Scientist: The target is a tetratricopeptide repeat protein from Bacteroidota: MKTYEEFLDTIKQSTPPKELSTHLLALWYDANNDWDKAHKYVDGPTDPTSHWIHAYLHRKEGDMANADYWYKRADKVRPDISLDEEWALIAKKLISLTR

The starting minibinder is: SEEDMKALKSLLKQAEAAIKSMRANGVTKESLRAAGVILRKAKSLAEGSKLEAEYKRLHKQWLALKALGVKQGIIL

Modelled complex:
């Protein structure tokens, strides 16, 4: 996945591209309204990016206490930006790291 | 629509039953997750509907059960 716009184009497809990382798969399923599948991709891993997406998912469901638990583990504070803006921020960071 | 309202009423009935069961029998990771699935399906149908207040009441009860689960070592 080379660009954020390329990733956005994949959201319209019925299945995710095979090359997506587990992080991008979580964001892909979230964008396709499958919160539970998105959550499964980030529920086991212990890396900070998985914790960040995990926190975002709990903020999205309205569980702010659980969200703050995972933000802390991602070395972050719950942001003031919208859910859509945070999703985009995470996606852009992930794609920039795959140069 | 009539189909959406029927689906919403069914989901809220299922959520209420799951909450009652957890109150009577205790919470598990599986039961908390199962109720969460039901409530997430209900959310988009409930927002803006006349049943939105009922959805919010059940969602709040579920969050309280999740907090009880945390005290028992259940982290979602």
């Amino acid at each position: 996945m080379k660009t954020y716009e390329e990733f956005l184009d994949t959201i319209k497809q019925s299945t995710p591209p095979k090359e997506l990382s587990t992080h991008l798969l979580a964001l892909w399923y979230d964008a396709n309204n499958d919160w539970d599948k998105a959550h499964k991709y980030v529920d086991g891993p212990t890396d900070p990016t998985s914790h960040w997406i995990h926190a975002y998912l709990h903020r999205k469901e309205g569980d702010m206490a659980n969200a703050d638990y995972w933000y802390k583990r991602a070395d972050k504070v719950r942001p003031d930006i919208s859910l859509d803006e945070e999703w985009a921020l995470i996606a852009k960071k992930l794609i920039s790291l795959t140069r | 629509s009539e189909e959406d309202m029927k689906a919403l009423k069914s989901l809220l009935k299922q959520a209420e039953a799951a909450i009652k069961s957890m109150r009577a029998n205790g919470v598990t990771k599986e039961s908390l997750r199962a109720a969460g699935v039901i409530l997430r399906k209900a959310k988009s149908l409930a927002e803006g509907s006349k049943l939105e207040a009922e959805y919010k009441r059940l969602h709040k009860q579920w969050l309280a059960l999740k907090a009880l689960g945390v005290k028992q070592g259940i982290i979602l």

Colleague: All the structures and binding effects discussed here are predicted by computation, not measured in a laboratory.

Scientist: The first step is E16K, in the binder's first helix. What does the glutamate touch, and how does the mutation fare?

Colleague: The starting binder cannot be placed reliably on the target, so its contacts are unknown. The calculation strongly favors E16K, which becomes the baseline. K16 makes no consistent contact with the target. Reversing the charge may suit a site with several acidic residues, but that is an inference.

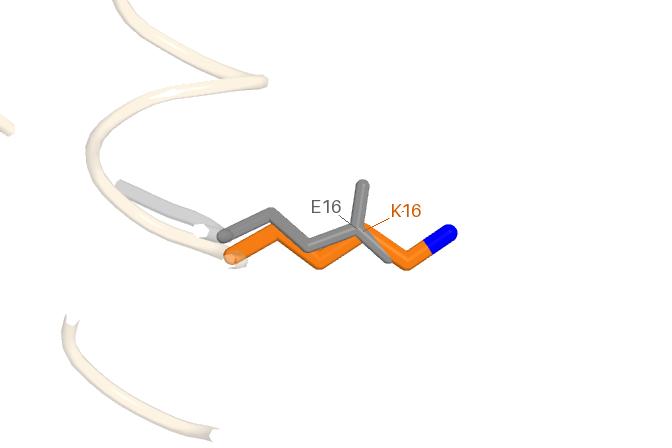
Binder mutation E16K, with the old side chain gray and the new one orange; target residues, otherwise blue, are too distant to be drawn. In every panel, a dashed line is a polar contact in that particular model; the text goes by what most predictions agree on, which may be fewer bonds.

Scientist: What about V27I, at a loop position with no regular partner on the target?

Colleague: It is heavily disfavored, so V27 stays. Isoleucine finds no partner either, and the contacts don't explain why one extra carbon costs so much.

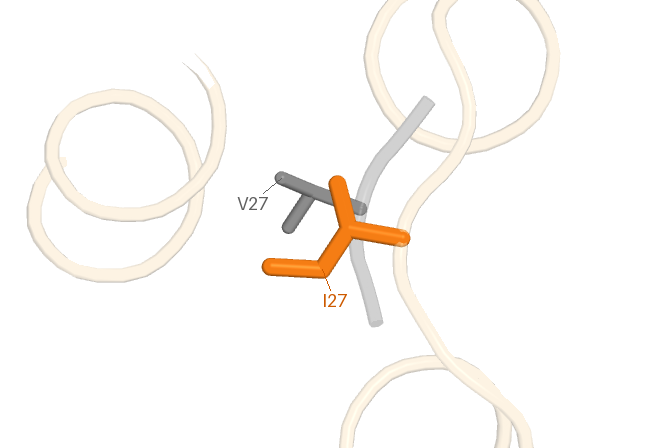
Binder mutation V27I, with no target residue near enough to show.

Scientist: In the second helix, R40 lies against target W35 and forms salt bridges with target D36 and E61. What does R40A do?

Colleague: The calculation strongly disfavors it, and the binder no longer has a reliable predicted placement. Alanine probably gives up two things: a long side chain to cover the aromatic ring, and a positive charge to pair with both acids.

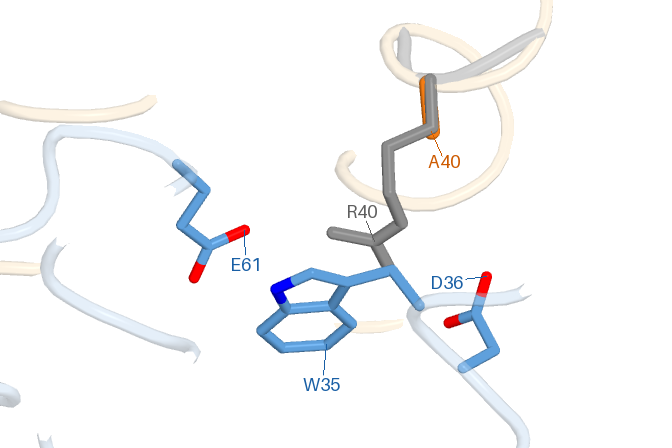
R40A overlaid on the baseline pose, with target W35, D36 and E61.

Scientist: G36, in the same binder helix, makes no lasting target contact. How does G36L fare?

Colleague: It is disfavored by a wide margin, and the pose becomes uncertain. Position 36 is one turn from binder R40, so a bulky leucine might crowd the helix's approach to target W35 and E61.

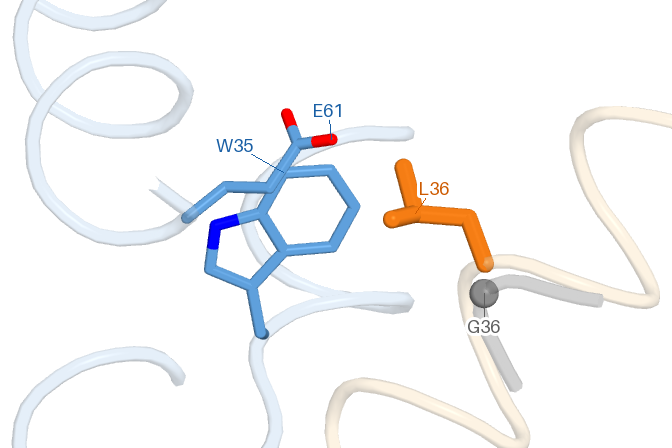
G36L beside target W35 and E61.

Scientist: And R23Q, where the first-helix arginine has no stable contact with the target?

Colleague: That is favored, and it joins E16K in the baseline. Glutamine makes no stable contact either, so the interface offers no direct explanation. Since this removes a positive charge, making the binder more positive is not a general recipe.

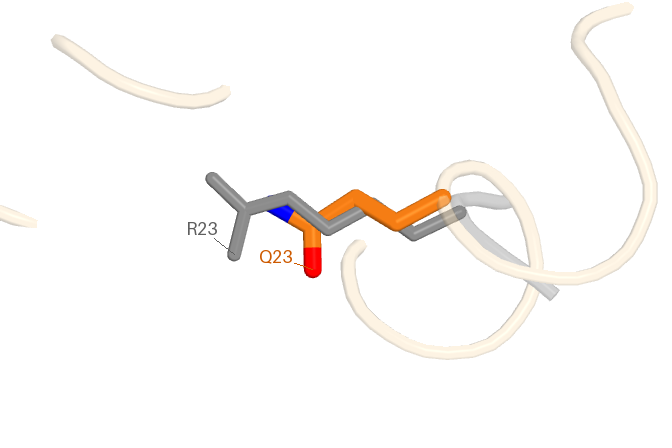
Binder mutation R23Q, with no target residue within drawing distance.

Scientist: K66, in the third helix, forms salt bridges with target E61 and D63 and rests against D63. What happens with K66A?

Colleague: The calculation strongly favors it, making the baseline E16K/R23Q/K66A. Alanine only grazes target D63 and N66, while binder H59 gains a hydrogen bond to the backbone of target E61. Perhaps the smaller residue lets the helix settle better. Salt bridges also carry a cost, because the charges must shed water to pair.

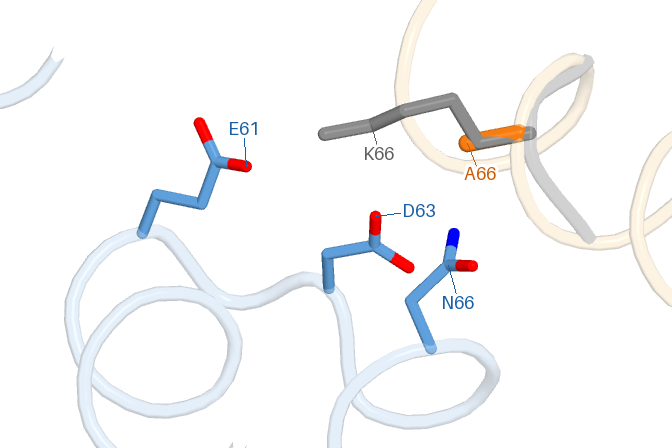
K66A with target E61, D63 and N66.

Scientist: R33, in the second helix, makes a salt bridge with target D43. How does R33H compare?

Colleague: It comes out about even and is not carried forward. Histidine loses the bridge and just brushes target D36, which suggests the D43 pairing adds little.

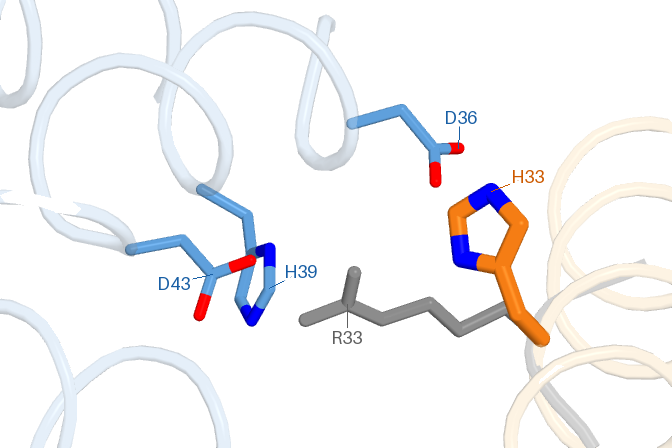
R33H with target D36, H39 and D43.

Scientist: What about R40N, replacing the arginine that meets target W35, D36 and E61?

Colleague: It is sharply disfavored, and no dependable pose emerges. Asparagine can form hydrogen bonds, but like alanine it is short and neutral. Both results point to a need for reach, positive charge or the two together.

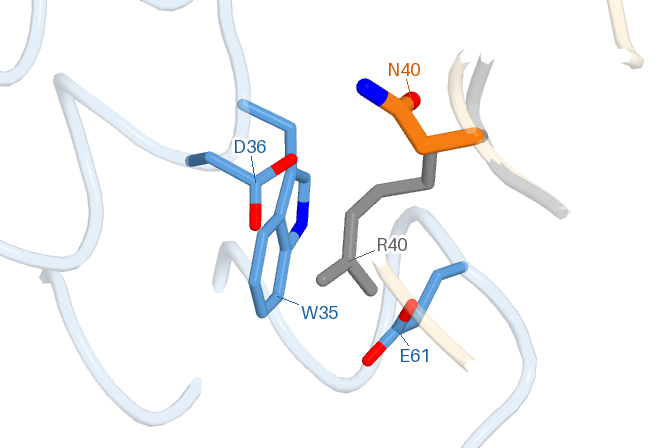
R40N overlaid on the baseline pose, with target W35, D36 and E61.

Scientist: And R33N, at the arginine paired with target D43?

Colleague: The calculation is essentially indifferent, so R33 remains. Asparagine holds no regular target contact, which strengthens the inference that this salt bridge is dispensable.

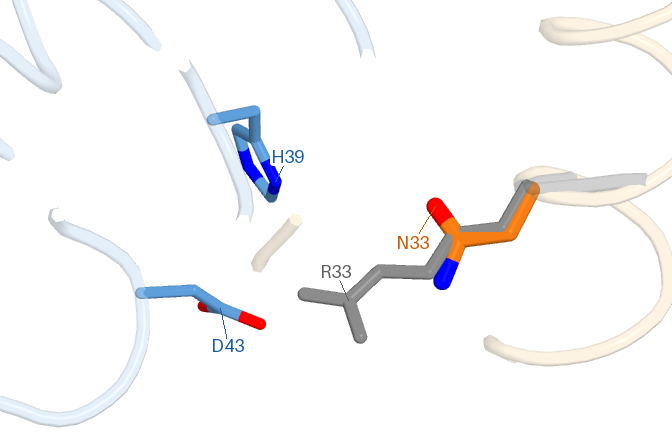
R33N with target H39 and D43.

Scientist: V37, in the second helix, makes only glancing contact with target D36. What comes of V37H?

Colleague: It is neither favored nor disfavored, and valine stays. Histidine lies against target D36 and hydrogen-bonds to it, but the new bond may merely replace those that both groups would make with water.

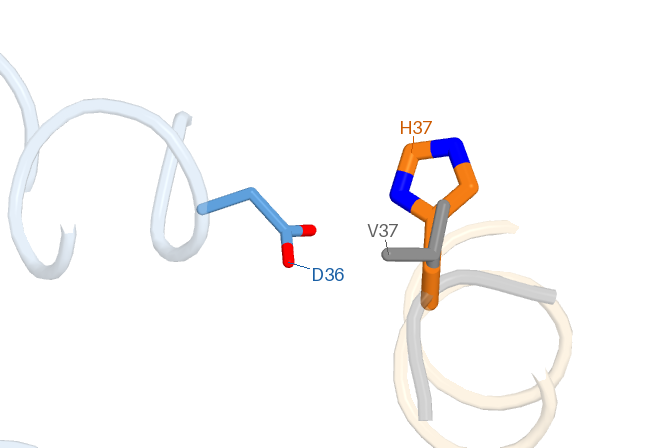
V37H beside target D36.

Scientist: L76 ends the binder's tail loop. Its backbone hydrogen-bonds to target H54, N66 and W70, and it nestles against N66. What does L76M do?

Colleague: The result is roughly level with the baseline, which keeps leucine. Methionine's backbone bonds to target H39, H54, H58 and N66. A similarly sized nonpolar side chain seems to keep the chain end anchored, even with some different partners.

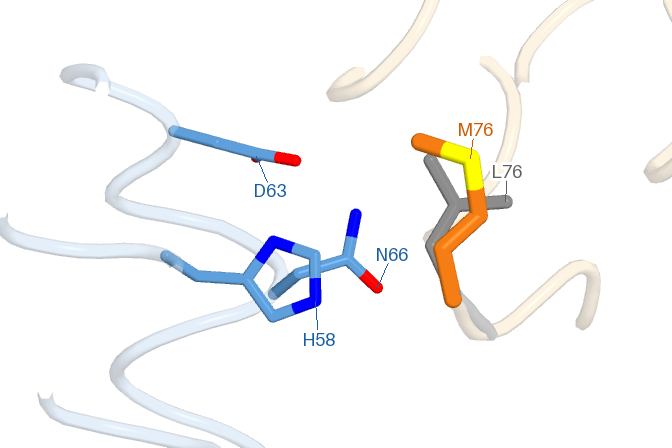
L76M with target H58, D63 and N66.

Scientist: In the same loop, I74 lightly touches target N66. How about I74E?

Colleague: It makes no appreciable difference and is not adopted. Glutamate has no persistent target contact. Tolerating such a large chemical change suggests that this side chain contributes little to the interface.

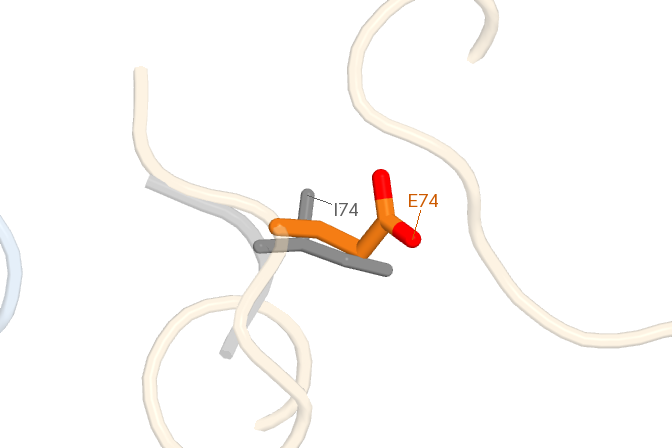
Binder mutation I74E, with no target residue close enough to appear.

Scientist: What does V37R do at the valine that skims target D36?

Colleague: The calculation has no real preference, so the baseline stands. Arginine rests against target D36 without a predicted salt bridge. As with histidine, more contact with that acid apparently brings no net benefit.

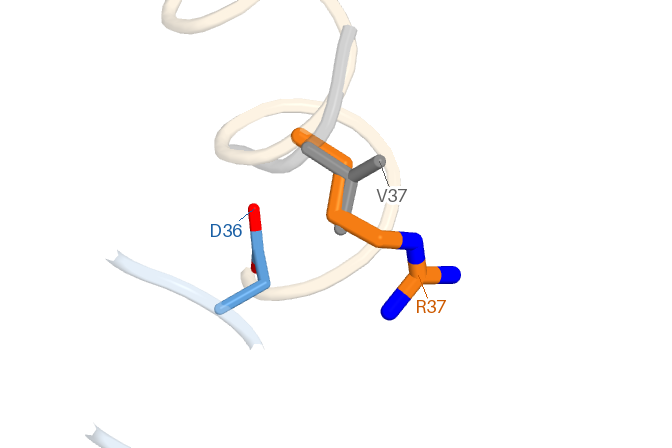
V37R beside target D36.

Scientist: And L76E, at the leucine whose backbone bonds to target H54, N66 and W70?

Colleague: That step is strongly disfavored. The hydrogen bonds disappear, leaving faint contact with target N66 and W70. Glutamate adds a negative charge beside the terminal carboxylate and is probably harder to draw out of water than leucine or methionine, which could dislodge the tail.

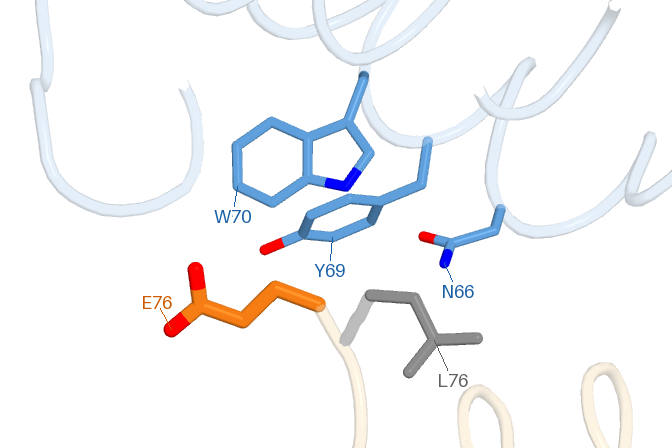
L76E with target N66, Y69 and W70, the baseline binder overlaid on the variant's pose.

Scientist: Its loop neighbor I75 sits against target Y69 and W70. How does I75V fare?

Colleague: About as well as the baseline, which retains isoleucine. The smaller valine keeps the packing against Y69 but not W70, so the latter contact appears optional.

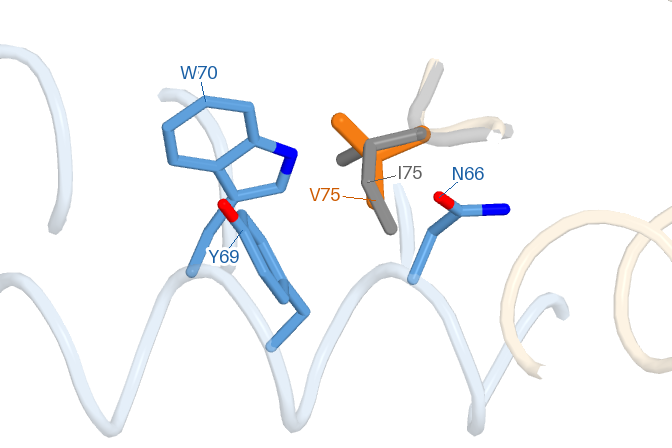
I75V with target N66, Y69 and W70.

Scientist: What about I75L, reshaping that same side chain against target Y69 and W70?

Colleague: The calculation leans neither way, and I75 stays. Leucine also packs against Y69 alone. All three aliphatic residues reach that ring, so exact branching seems to matter little.

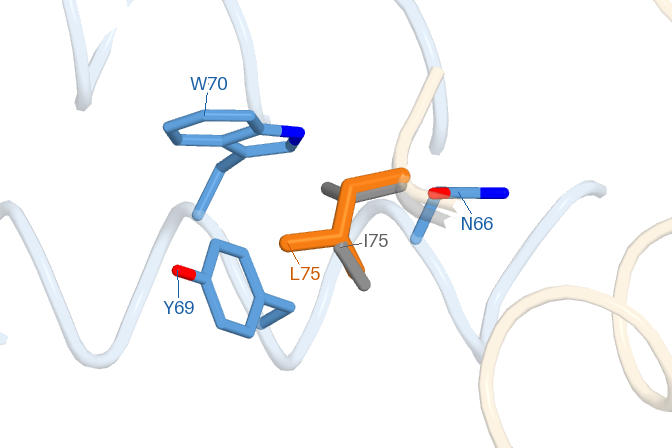
I75L with target N66, Y69 and W70.

Scientist: Which design comes out best overall?

Colleague: E16K/R23Q/K66A, which is strongly favored over the start and has a confidently predicted interface. Its sequence is: SEEDMKALKSLLKQAKAAIKSMQANGVTKESLRAAGVILRKAKSLAEGSKLEAEYKRLHKQWLALAALGVKQGIIL

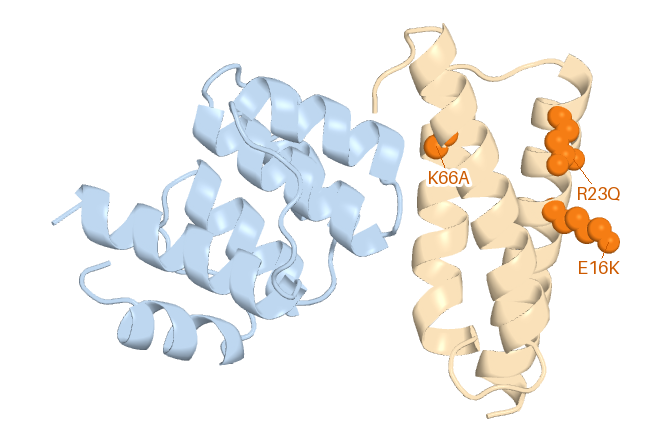
The final complex, with the target pale blue, the binder pale orange and the side chains changed by E16K/R23Q/K66A as orange spheres.

Scientist: So what does this target want from a binder?

Colleague: The predictions favor two anchors. One is a long, positive side chain at binder position 40, where arginine spans target W35, D36 and E61. The other is a nonpolar tail, with leucine or methionine at 76 presenting its backbone to target H54 and N66, and isoleucine, valine or leucine at 75 covering target Y69.

Along the binder's third helix, they favor alanine over lysine at 66, with H59 bonding to the target's E61 backbone. Binder W62 lies against target E61 and D63, L63 against target G62 and D63, and V70 against target A65 and N66, though no step tests those residues. Binder positions 33, 37 and 74 tolerate the mutations tried.

Outside the direct contacts, the predictions favor keeping binder K16, Q23 and V27. At the interface, they favor avoiding a short, neutral residue at binder position 40, bulk at 36 and an acidic side chain at 76.